Mutating a nanobody against a DUF2634 protein

The target is a DUF2634 domain-containing protein from the bacterium Harryflintia acetispora, and the sequence used here may be just one domain of it. The site of interest combines one face of a helix, a beta strand near the C-terminus and the loops nearby.

The target sequence is: MDSKLKNGDHARDARGLSIPLDADGLLIQNAMIRLMVKKGSFPLNRELGSLLWRLPRDTAGANALVSGYVQEALGPLRGVQVDGASCAYAGDRLTVHVSLTLRESKKTVELGVAL

The starting binder is a 126-residue nanobody: EVQLQASGGGLVQAGGSLRLSCAASGRTESTFTMAWFRQAPGKEREFVTAINLRGNIKSYTDSVKGRFTISRDNAKNTVYLEMNSLKPEDTAVYYCATSTLKADWTYSDESDYDYWGQGTQVTVSS

Computed backbone of the complex, before any changes:
């Protein structure tokens, strides 16, 4: 399905415009939501989200746990393969870096989530 | 109106490195996702990599995985492409492009990009 039409609702923002619906874009959006939402904080789906907010704020401790937390958050998302995860400070924010392969298109995607 | 100026191409031996730059000027508040495409002689232009406005989402075509890195400096309205471990197959004109789509992720389809630079030649000799 090719839903990336500029003059349709799929090519513009939420002010009467839709977000593109191509498969890669949906997977990236879904992955970001699953990483950024605190697990248990969404009343209609308490399994949605991640435990990233619980990571210790020292780099060594965070790196010891981050892969497991990312795999738990993204495990229900079919269509992505988690290739790795790590933590590093970007300025004063501990940032989680996640590498994914989109299974159908074979593209790699790098995501950053600042805590 | 956005103008894009790509630079940094050149001739390099296989295994070498190059850094491409793409500076945006004009109405840069309308630029969001930025990407690099490339076109080798006799081939169709293909997607290489893209980066969203915040710089926290990056996509790469399979053939450049692990060798190319995209980054951006929004204060300078510039996107960069670090190319390492270059292969003769990377020989192409590299075009930067930007999208006016406000959704903050990456796209690989040429039709999602509204403004295009003139390109910079990269030649990798064996």
């Amino acid at each position: 399905m090719d839903s990336k039409l500029k003059n349709g609702d799929h090519a513009r923002d939420a002010r009467g415009l839709s977000i593109p619906l191509d498969a890669d874009g949906l997977l990236i959006q879904n992955a970001m939501i699953r990483l950024m939402v605190k697990k248990g904080s969404f009343p209609l789906n308490r399994e949605l989200g991640s435990l990233l907010w619980r990571l210790p704020r020292d780099t060594a401790g965070a790196n010891a746990l981050v892969s497991g937390y990312v795999q738990e958050a993204l495990g229900p998302l079919r269509g992505v393969q988690v290739d790795g995860a790590s933590c590093a400070y970007a300025g004063d924010r501990l940032t989680v870096h996640v590498s994914l392969t989109l299974r159908e298109s074979k593209k790699t995607v790098e995501l950053g989530v600042a805590l | 109106e956005v103008q894009l100026q790509a630079s940094g191409g050149g001739l390099v031996q296989a295994g070498g490195s190059l850094r491409l730059s793409c500076a945006a000027s004009g109405r840069t508040e309308s630029t969001f996702t930025m990407a690099w495409f490339r076109q080798a002689p006799g081939k169709e232009r293909e997607f290489v990599t893209a980066i969203n406005l915040r710089g926290n989402i990056k996509s790469y075509t399979d053939s450049v995985k692990g060798r190319f890195t995209i980054s951006r400096d929004n204060a300078k309205n510039t996107v960069y492409l670090e190319m390492n471990s270059l292969k003769p197959e990377d020989t192409a004109v590299y075009y930067c492009a930007t999208s006016t789509l406000k959704a903050d992720w990456t796209y690989s389809d040429e039709s999602d990009y509204d403004y295009w630079g003139q390109g910079t030649q990269v030649t990798v000799s064996s």

Residues are numbered sequentially along each chain, not by an antibody scheme. All structures and outcomes here come from a structure prediction model, and none has been tested experimentally.

In the starting design, the binder's CDR2 loop and adjoining framework run alongside the target strand. Binder Asn56, Lys58 and Tyr60 form backbone hydrogen bonds with target Gly112, Glu110 and Thr108, respectively. Binder Ile57 rests against target Ile28, Met32 and Leu111, while Trp105 in the CDR3 loop lies on Gly25 and Gln29 of the target helix. Each mutant is made from, and compared with, the baseline, meaning the best design so far.

The first mutant is Ser99Asn, at a CDR3 serine with no stable target contact. The mutation is computed to be strongly unfavorable, and no reliable bound pose emerges. The contacts do not explain this, though a larger side chain might disturb the base of the loop.

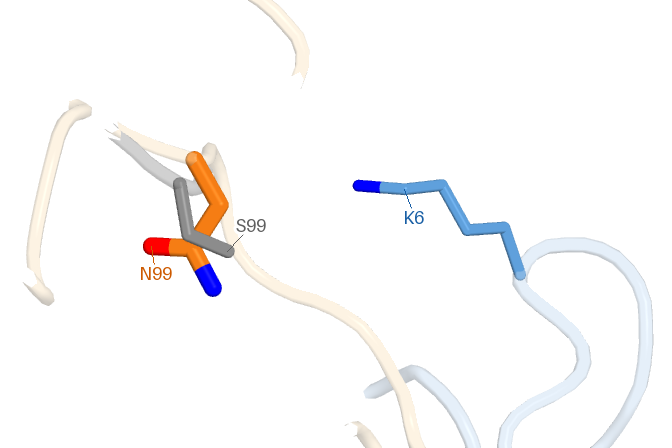
Ser99Asn overlaid on the baseline pose near target Lys6, with the old side chain gray, the new one orange and target residues blue. Throughout, dashed lines are the polar contacts of just the one model drawn; the discussion ignores those that don't recur across predictions.

Tyr107Ile/Asp109Tyr changes two CDR3 residues, neither of which consistently touches the target. This is a far poorer predicted binder, and it cannot be placed with confidence. The loop's shape may have changed, but the effects of the two mutations cannot be separated.

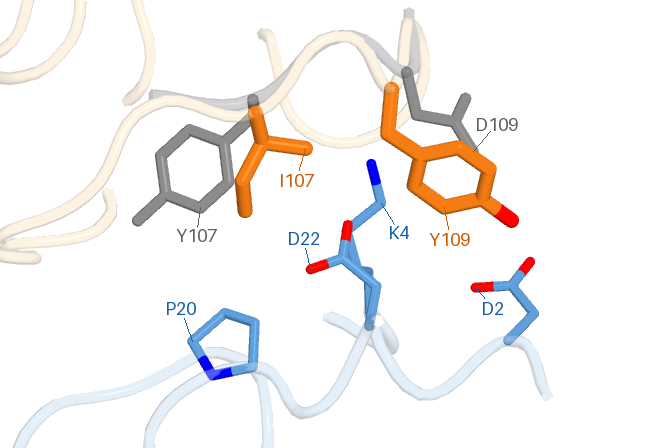
Tyr107Ile/Asp109Tyr overlaid on the baseline pose, with target Asp2, Lys4, Pro20 and Asp22.

In Asn56Val/Leu101Phe, the original asparagine hydrogen bonds to the backbone of target Gly112, while the leucine has no lasting contact. The modelled interface deteriorates sharply, leaving the pose uncertain. Valine cannot form asparagine's side-chain hydrogen bond, which is a plausible cause, although the bulkier phenylalanine could also contribute.

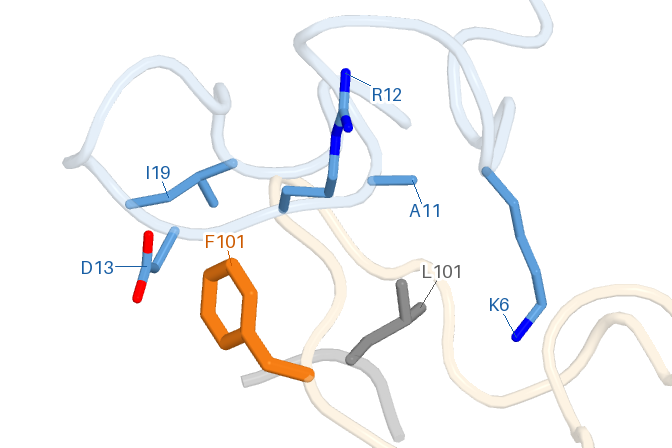
Leu101Phe overlaid on the baseline pose, with target Lys6, Ala11, Arg12, Asp13 and Ile19.

Leu101Ser/Ala103Ser replaces two nonpolar CDR3 residues that lack regular target contacts. The mutant is predicted to bind more tightly and becomes the baseline. Ser101 only grazes target Ser18, Ser103 finds no partner, and binder Asp112 now lies near the like-charged target Asp22. None of this explains the gain, but small polar residues may suit this stretch of loop better.

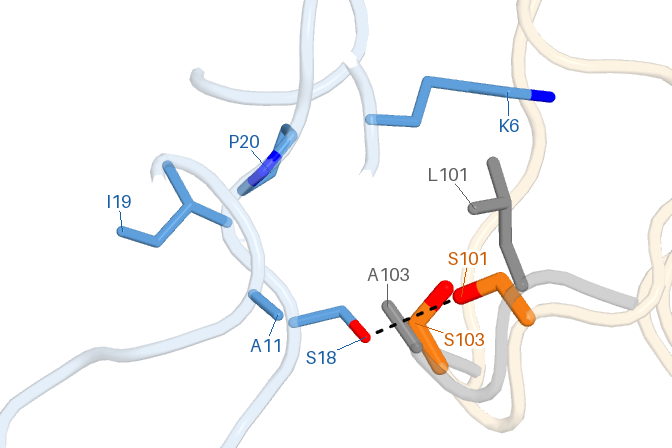
Leu101Ser/Ala103Ser with target Lys6, Ala11, Ser18, Ile19 and Pro20.

Asp109Tyr/Asp112Asn removes two negative charges that both sit close to target Asp22 in the baseline. The pair is computed to be highly unfavorable, with no dependable pose. Any relief from repulsion is apparently outweighed, perhaps because one or both aspartates help organize CDR3.

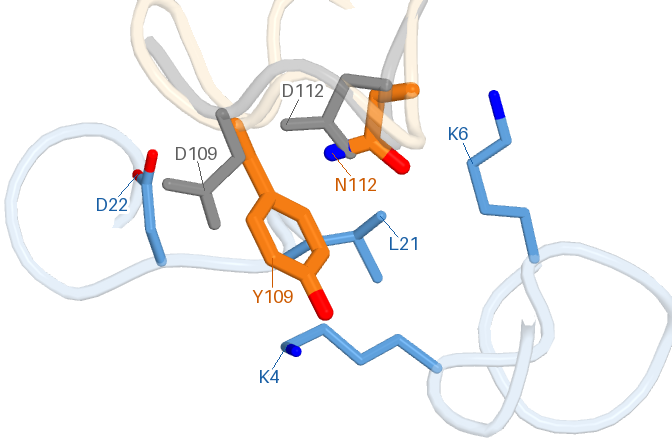
Asp109Tyr/Asp112Asn overlaid on the baseline pose, with target Lys4, Lys6, Leu21 and Asp22.

Trp105Leu shrinks a CDR3 side chain that, in the current baseline, leans on target Gln29. The modelled interface improves greatly, and the mutation is carried forward. Leu105 fits against target Pro20, Gly25, Ile28 and Gln29. Binder Ser101 and Tyr107 now reach target Leu21, and binder Thr61 takes over from Ser108 against target Lys107, while binder Asp62 leaves target Lys106. Leucine probably fits the helix surface better than the large indole does, letting the surrounding loop settle closer.

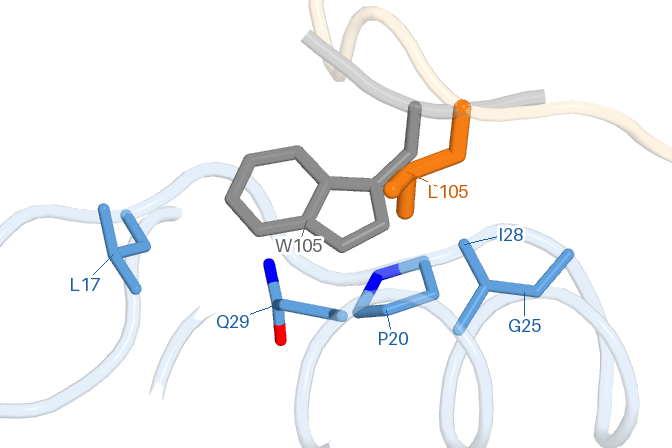
Trp105Leu with target Leu17, Pro20, Gly25, Ile28 and Gln29.

Ser99Phe/Lys102His alters two marginal contacts: the serine brushes target Leu21, and the lysine skims target Gly8, His10 and Ser18. Predicted binding is weaker. Neither new ring holds a contact, and the pose shifts, separating binder Thr61, Ser101 and Leu105 from target Lys107, Leu21 and Pro20, respectively. One or both rings may reshape CDR3 while offering the target nothing in return.

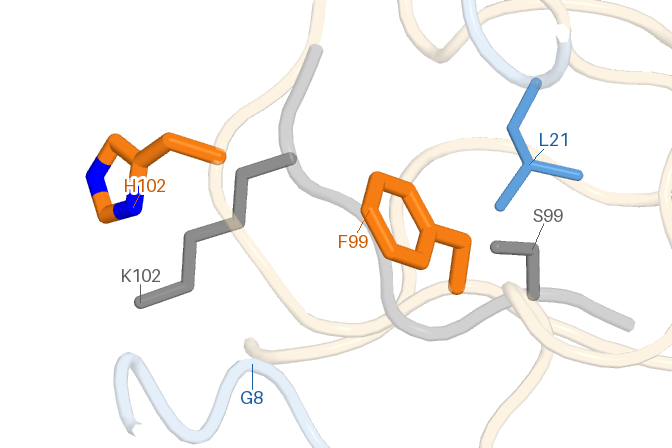
Ser99Phe/Lys102His with target Gly8 and Leu21.

Thr106Asp puts a charge where threonine lightly touches target Gly25 and Ile28. The result is a much poorer predicted binder. Asp106 does contact Ile28 and forms a salt bridge with target Lys107, but the binder moves, and its Thr61, Ser101 and Leu105 lose the same contacts as in the previous mutant. The salt bridge seems to come at the expense of the wider fit.

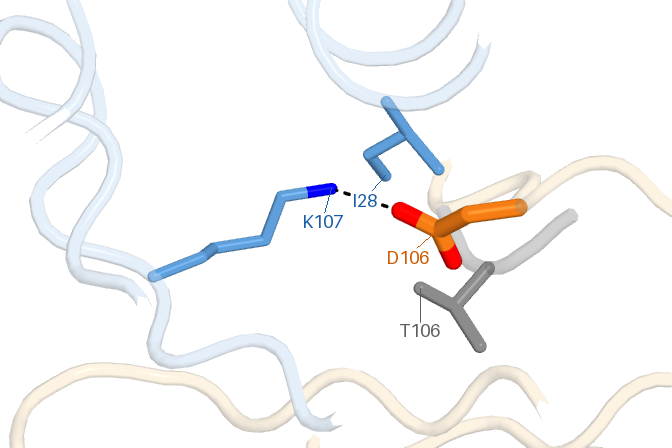
Thr106Asp with target Ile28 and Lys107.

Ile57Phe/Tyr107Lys changes two well-packed residues. Ile57 sits on target Ile28, Met32 and Leu111, and Tyr107 now lies across target Pro20, Leu21, Asp22 and Gly25. This mutant is predicted to bind far more weakly and has no convincing pose. Phenylalanine may crowd the hydrophobic patch, or lysine may suit its surroundings poorly, and the pair does not tell us which.

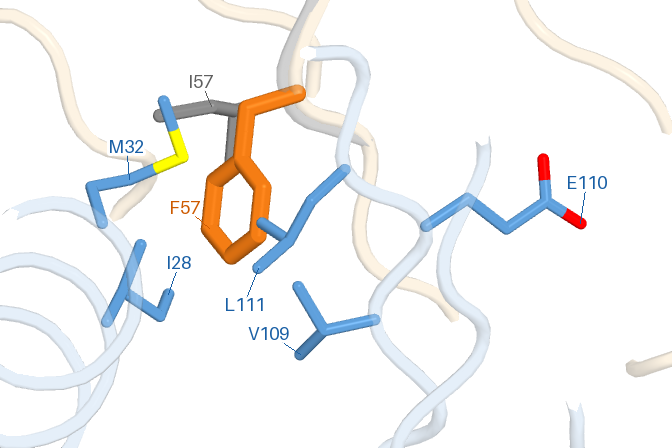
Ile57Phe overlaid on the baseline pose, with target Ile28, Met32, Val109, Glu110 and Leu111.

Thr106Ser removes a methyl group from the threonine that skirts target Gly25 and Ile28. The change is computed to be unfavorable. Ser106 still grazes Ile28, but binder Thr61, Ser101 and Leu105 again part from target Lys107, Leu21 and Pro20. Since aspartate causes the same losses, threonine's branched shape may help hold the loop in position.

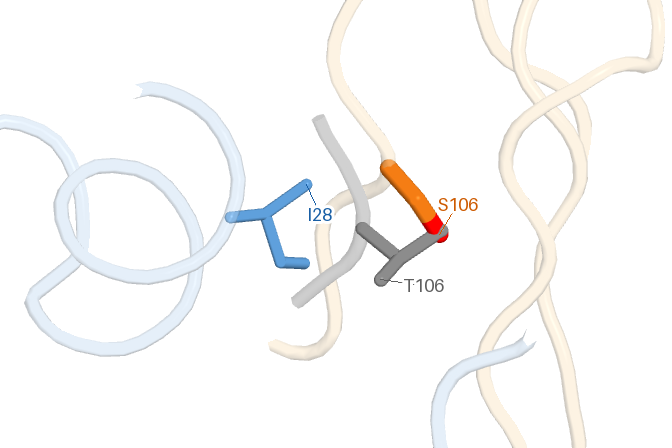
Thr106Ser with target Ile28.

In Ser59Asp/Tyr107His, the CDR2 serine has only glancing contact with target Thr108 and Val109, while the tyrosine covers target Pro20 to Asp22 and Gly25. The modelled interface deteriorates badly. Asp59 forms a salt bridge with target Lys107, and binder Lys65 forms another with target Asp83. However, the pose shifts, His107 has no stable partner, and binder Ser108 trades its hydrogen bond to target Asp24 for one to Lys107. The new charge pairs apparently cannot make up for what is lost.

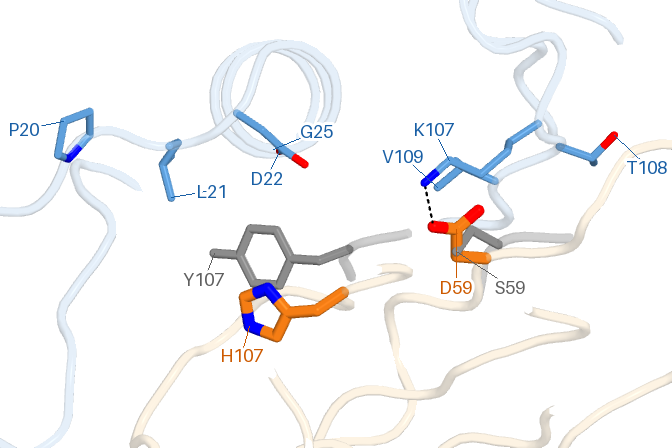
Ser59Asp/Tyr107His with target Pro20, Leu21, Asp22, Gly25, Lys107, Thr108 and Val109.

Ser59Ile/Tyr107Thr revisits the same lightly engaged serine and broadly packed tyrosine. It is a better predicted binder and becomes the new baseline. Ile59 nestles against target Lys107 and Val109, while Thr107 just reaches target Asp22. The pose shifts, bringing binder Asp62 and Ser108 onto target Lys106 and Lys107. Isoleucine plausibly suits the valine and the hydrocarbon stem of Lys107, though neither mutation is tested alone. The Thr61, Ser101 and Leu105 contacts lost in earlier mutants disappear here too, so their loss does not by itself decide an outcome.

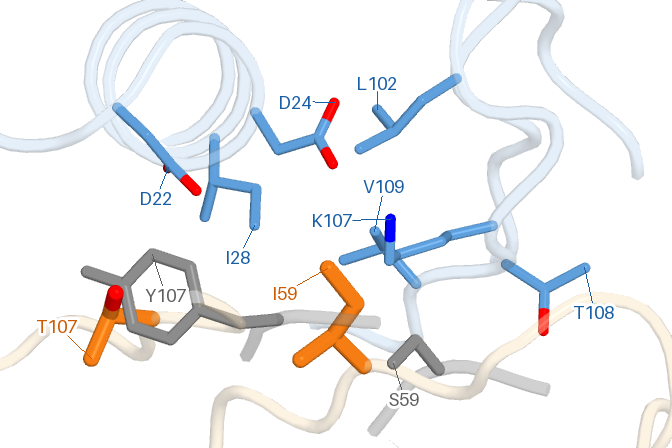
Ser59Ile/Tyr107Thr with target Asp22, Asp24, Ile28, Leu102, Lys107, Thr108 and Val109.

Ile57Arg introduces a long, charged side chain where isoleucine meets target Ile28, Met32 and Leu111. Binding is predicted to be much weaker. Arginine keeps the contacts with Met32 and Leu111 but loses Ile28. It probably bridges the helix and strand less well, and it brings a charge to a nonpolar patch.

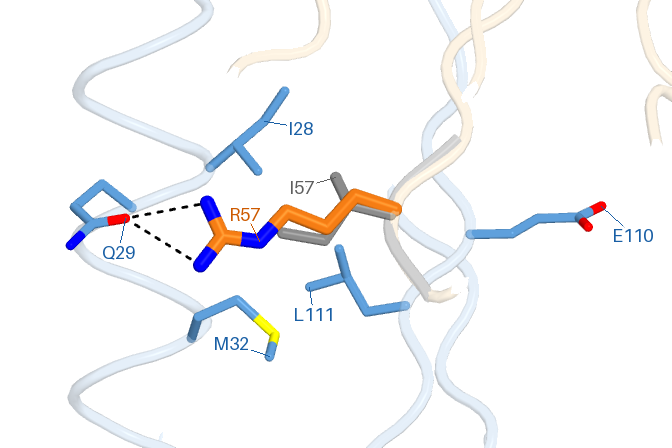
Ile57Arg with target Ile28, Gln29, Met32, Glu110 and Leu111.

Leu105Phe/Ser111Thr changes the leucine now resting on target Leu21 and Gln29, along with a serine that brushes target Arg12. The computed effect is roughly neutral, and the baseline stays. Phe105 keeps Gln29 and exchanges Leu21 for target Met32, while Thr111 has no consistent contact. This looks like an even trade of hydrophobic contacts, suggesting that position 105 has room for a single ring.

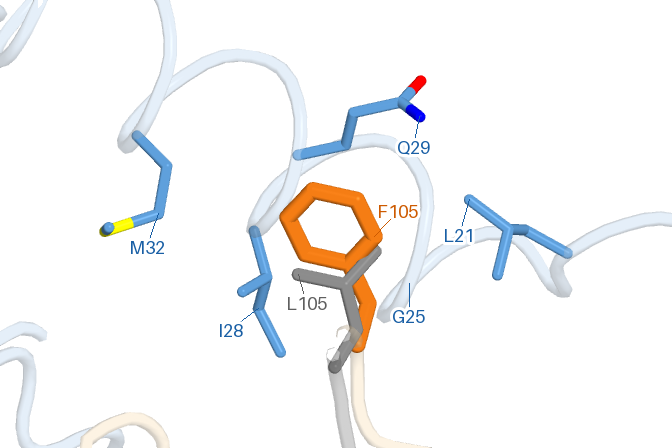
Leu105Phe with target Leu21, Gly25, Ile28, Gln29 and Met32.

Ile57Pro/Ser103Lys replaces the isoleucine on the hydrophobic patch and a serine at the fringe of target Leu21. The combination is computed to be very unfavorable. Pro57 still touches target Ile28, Met32 and Leu111, and Lys103 remains peripheral. However, binder Asn56 loses its backbone pairing with target Gly112, and binder Lys65 moves from target Thr108 to Thr101. Proline's constrained backbone may distort the strand pairing, though a role for the lysine cannot be excluded.

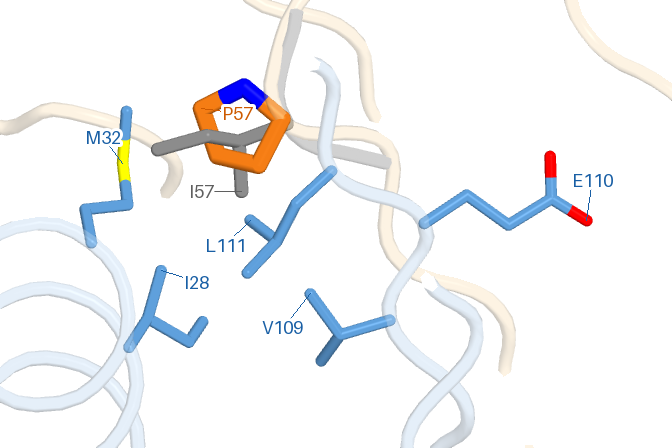
Ile57Pro with target Ile28, Met32, Val109, Glu110 and Leu111.

Ile57Arg/Ser111Glu changes that same isoleucine together with the serine beside target Arg12. The mutant is predicted to bind much more weakly. Arg57 hydrogen bonds to target Gln29 but again misses Ile28, and Glu111 forms no salt bridge with Arg12. The pose shifts, and binder Leu105 comes away from Gln29. Since Ile57Arg fares poorly on its own, it is the likely main cause.

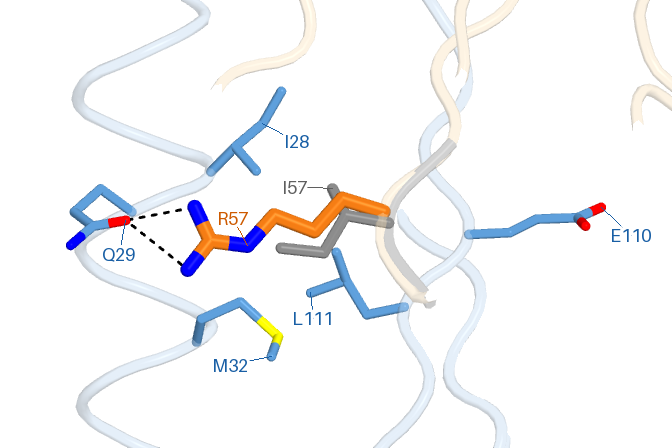
Ile57Arg in the double mutant, with target Ile28, Gln29, Met32, Glu110 and Leu111.

The best design overall carries Ser59Ile/Leu101Ser/Ala103Ser/Trp105Leu/Tyr107Thr. It is a far better predicted binder than the starting nanobody, and its interface is modelled with confidence.

Its sequence is: EVQLQASGGGLVQAGGSLRLSCAASGRTESTFTMAWFRQAPGKEREFVTAINLRGNIKIYTDSVKGRFTISRDNAKNTVYLEMNSLKPEDTAVYYCATSTSKSDLTTSDESDYDYWGQGTQVTVSS

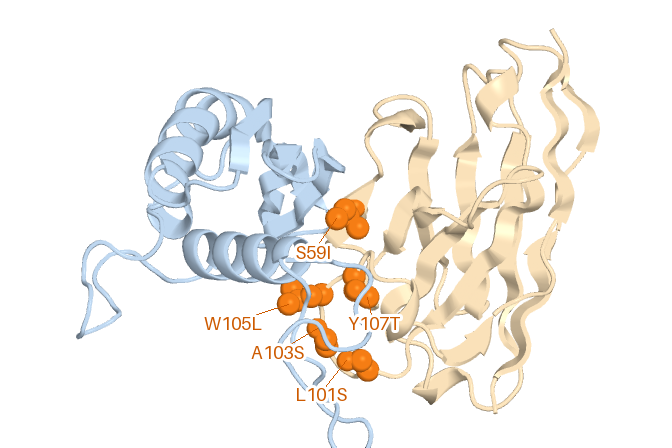
The whole final complex, with the target pale blue, the binder pale orange and the side chains that differ from the start as orange spheres.

The predictions favor a binder that pairs with the target's strand and sets medium-sized hydrophobic side chains beside it. Binder Asn56, Lys58 and Tyr60 supply the backbone hydrogen bonds, supported by Phe47, Asp62, Lys65 and Ser108 against target Lys106 to Thr108. Isoleucine is favored at binder position 57, where it spans target Ile28, Met32 and Leu111. At binder position 105, facing the helix, leucine does far better than tryptophan, and phenylalanine appears tolerated. Binder Ile59, next to target Lys107 and Val109, is favored in combination with Thr107. Elsewhere in CDR3, the predictions prefer the serine pair at 101 and 103, with Ser99 and Thr106 left intact.

The predictions argue against arginine at binder position 57 and, less directly, against proline or phenylalanine there and against replacing Asn56 or the CDR3 aspartates at 109 and 112. Both mutants that add an aspartate beside target Lys107 fare poorly despite forming a salt bridge. On this surface, the models favor intact strand pairing and well-fitted nonpolar contacts over added charge pairs.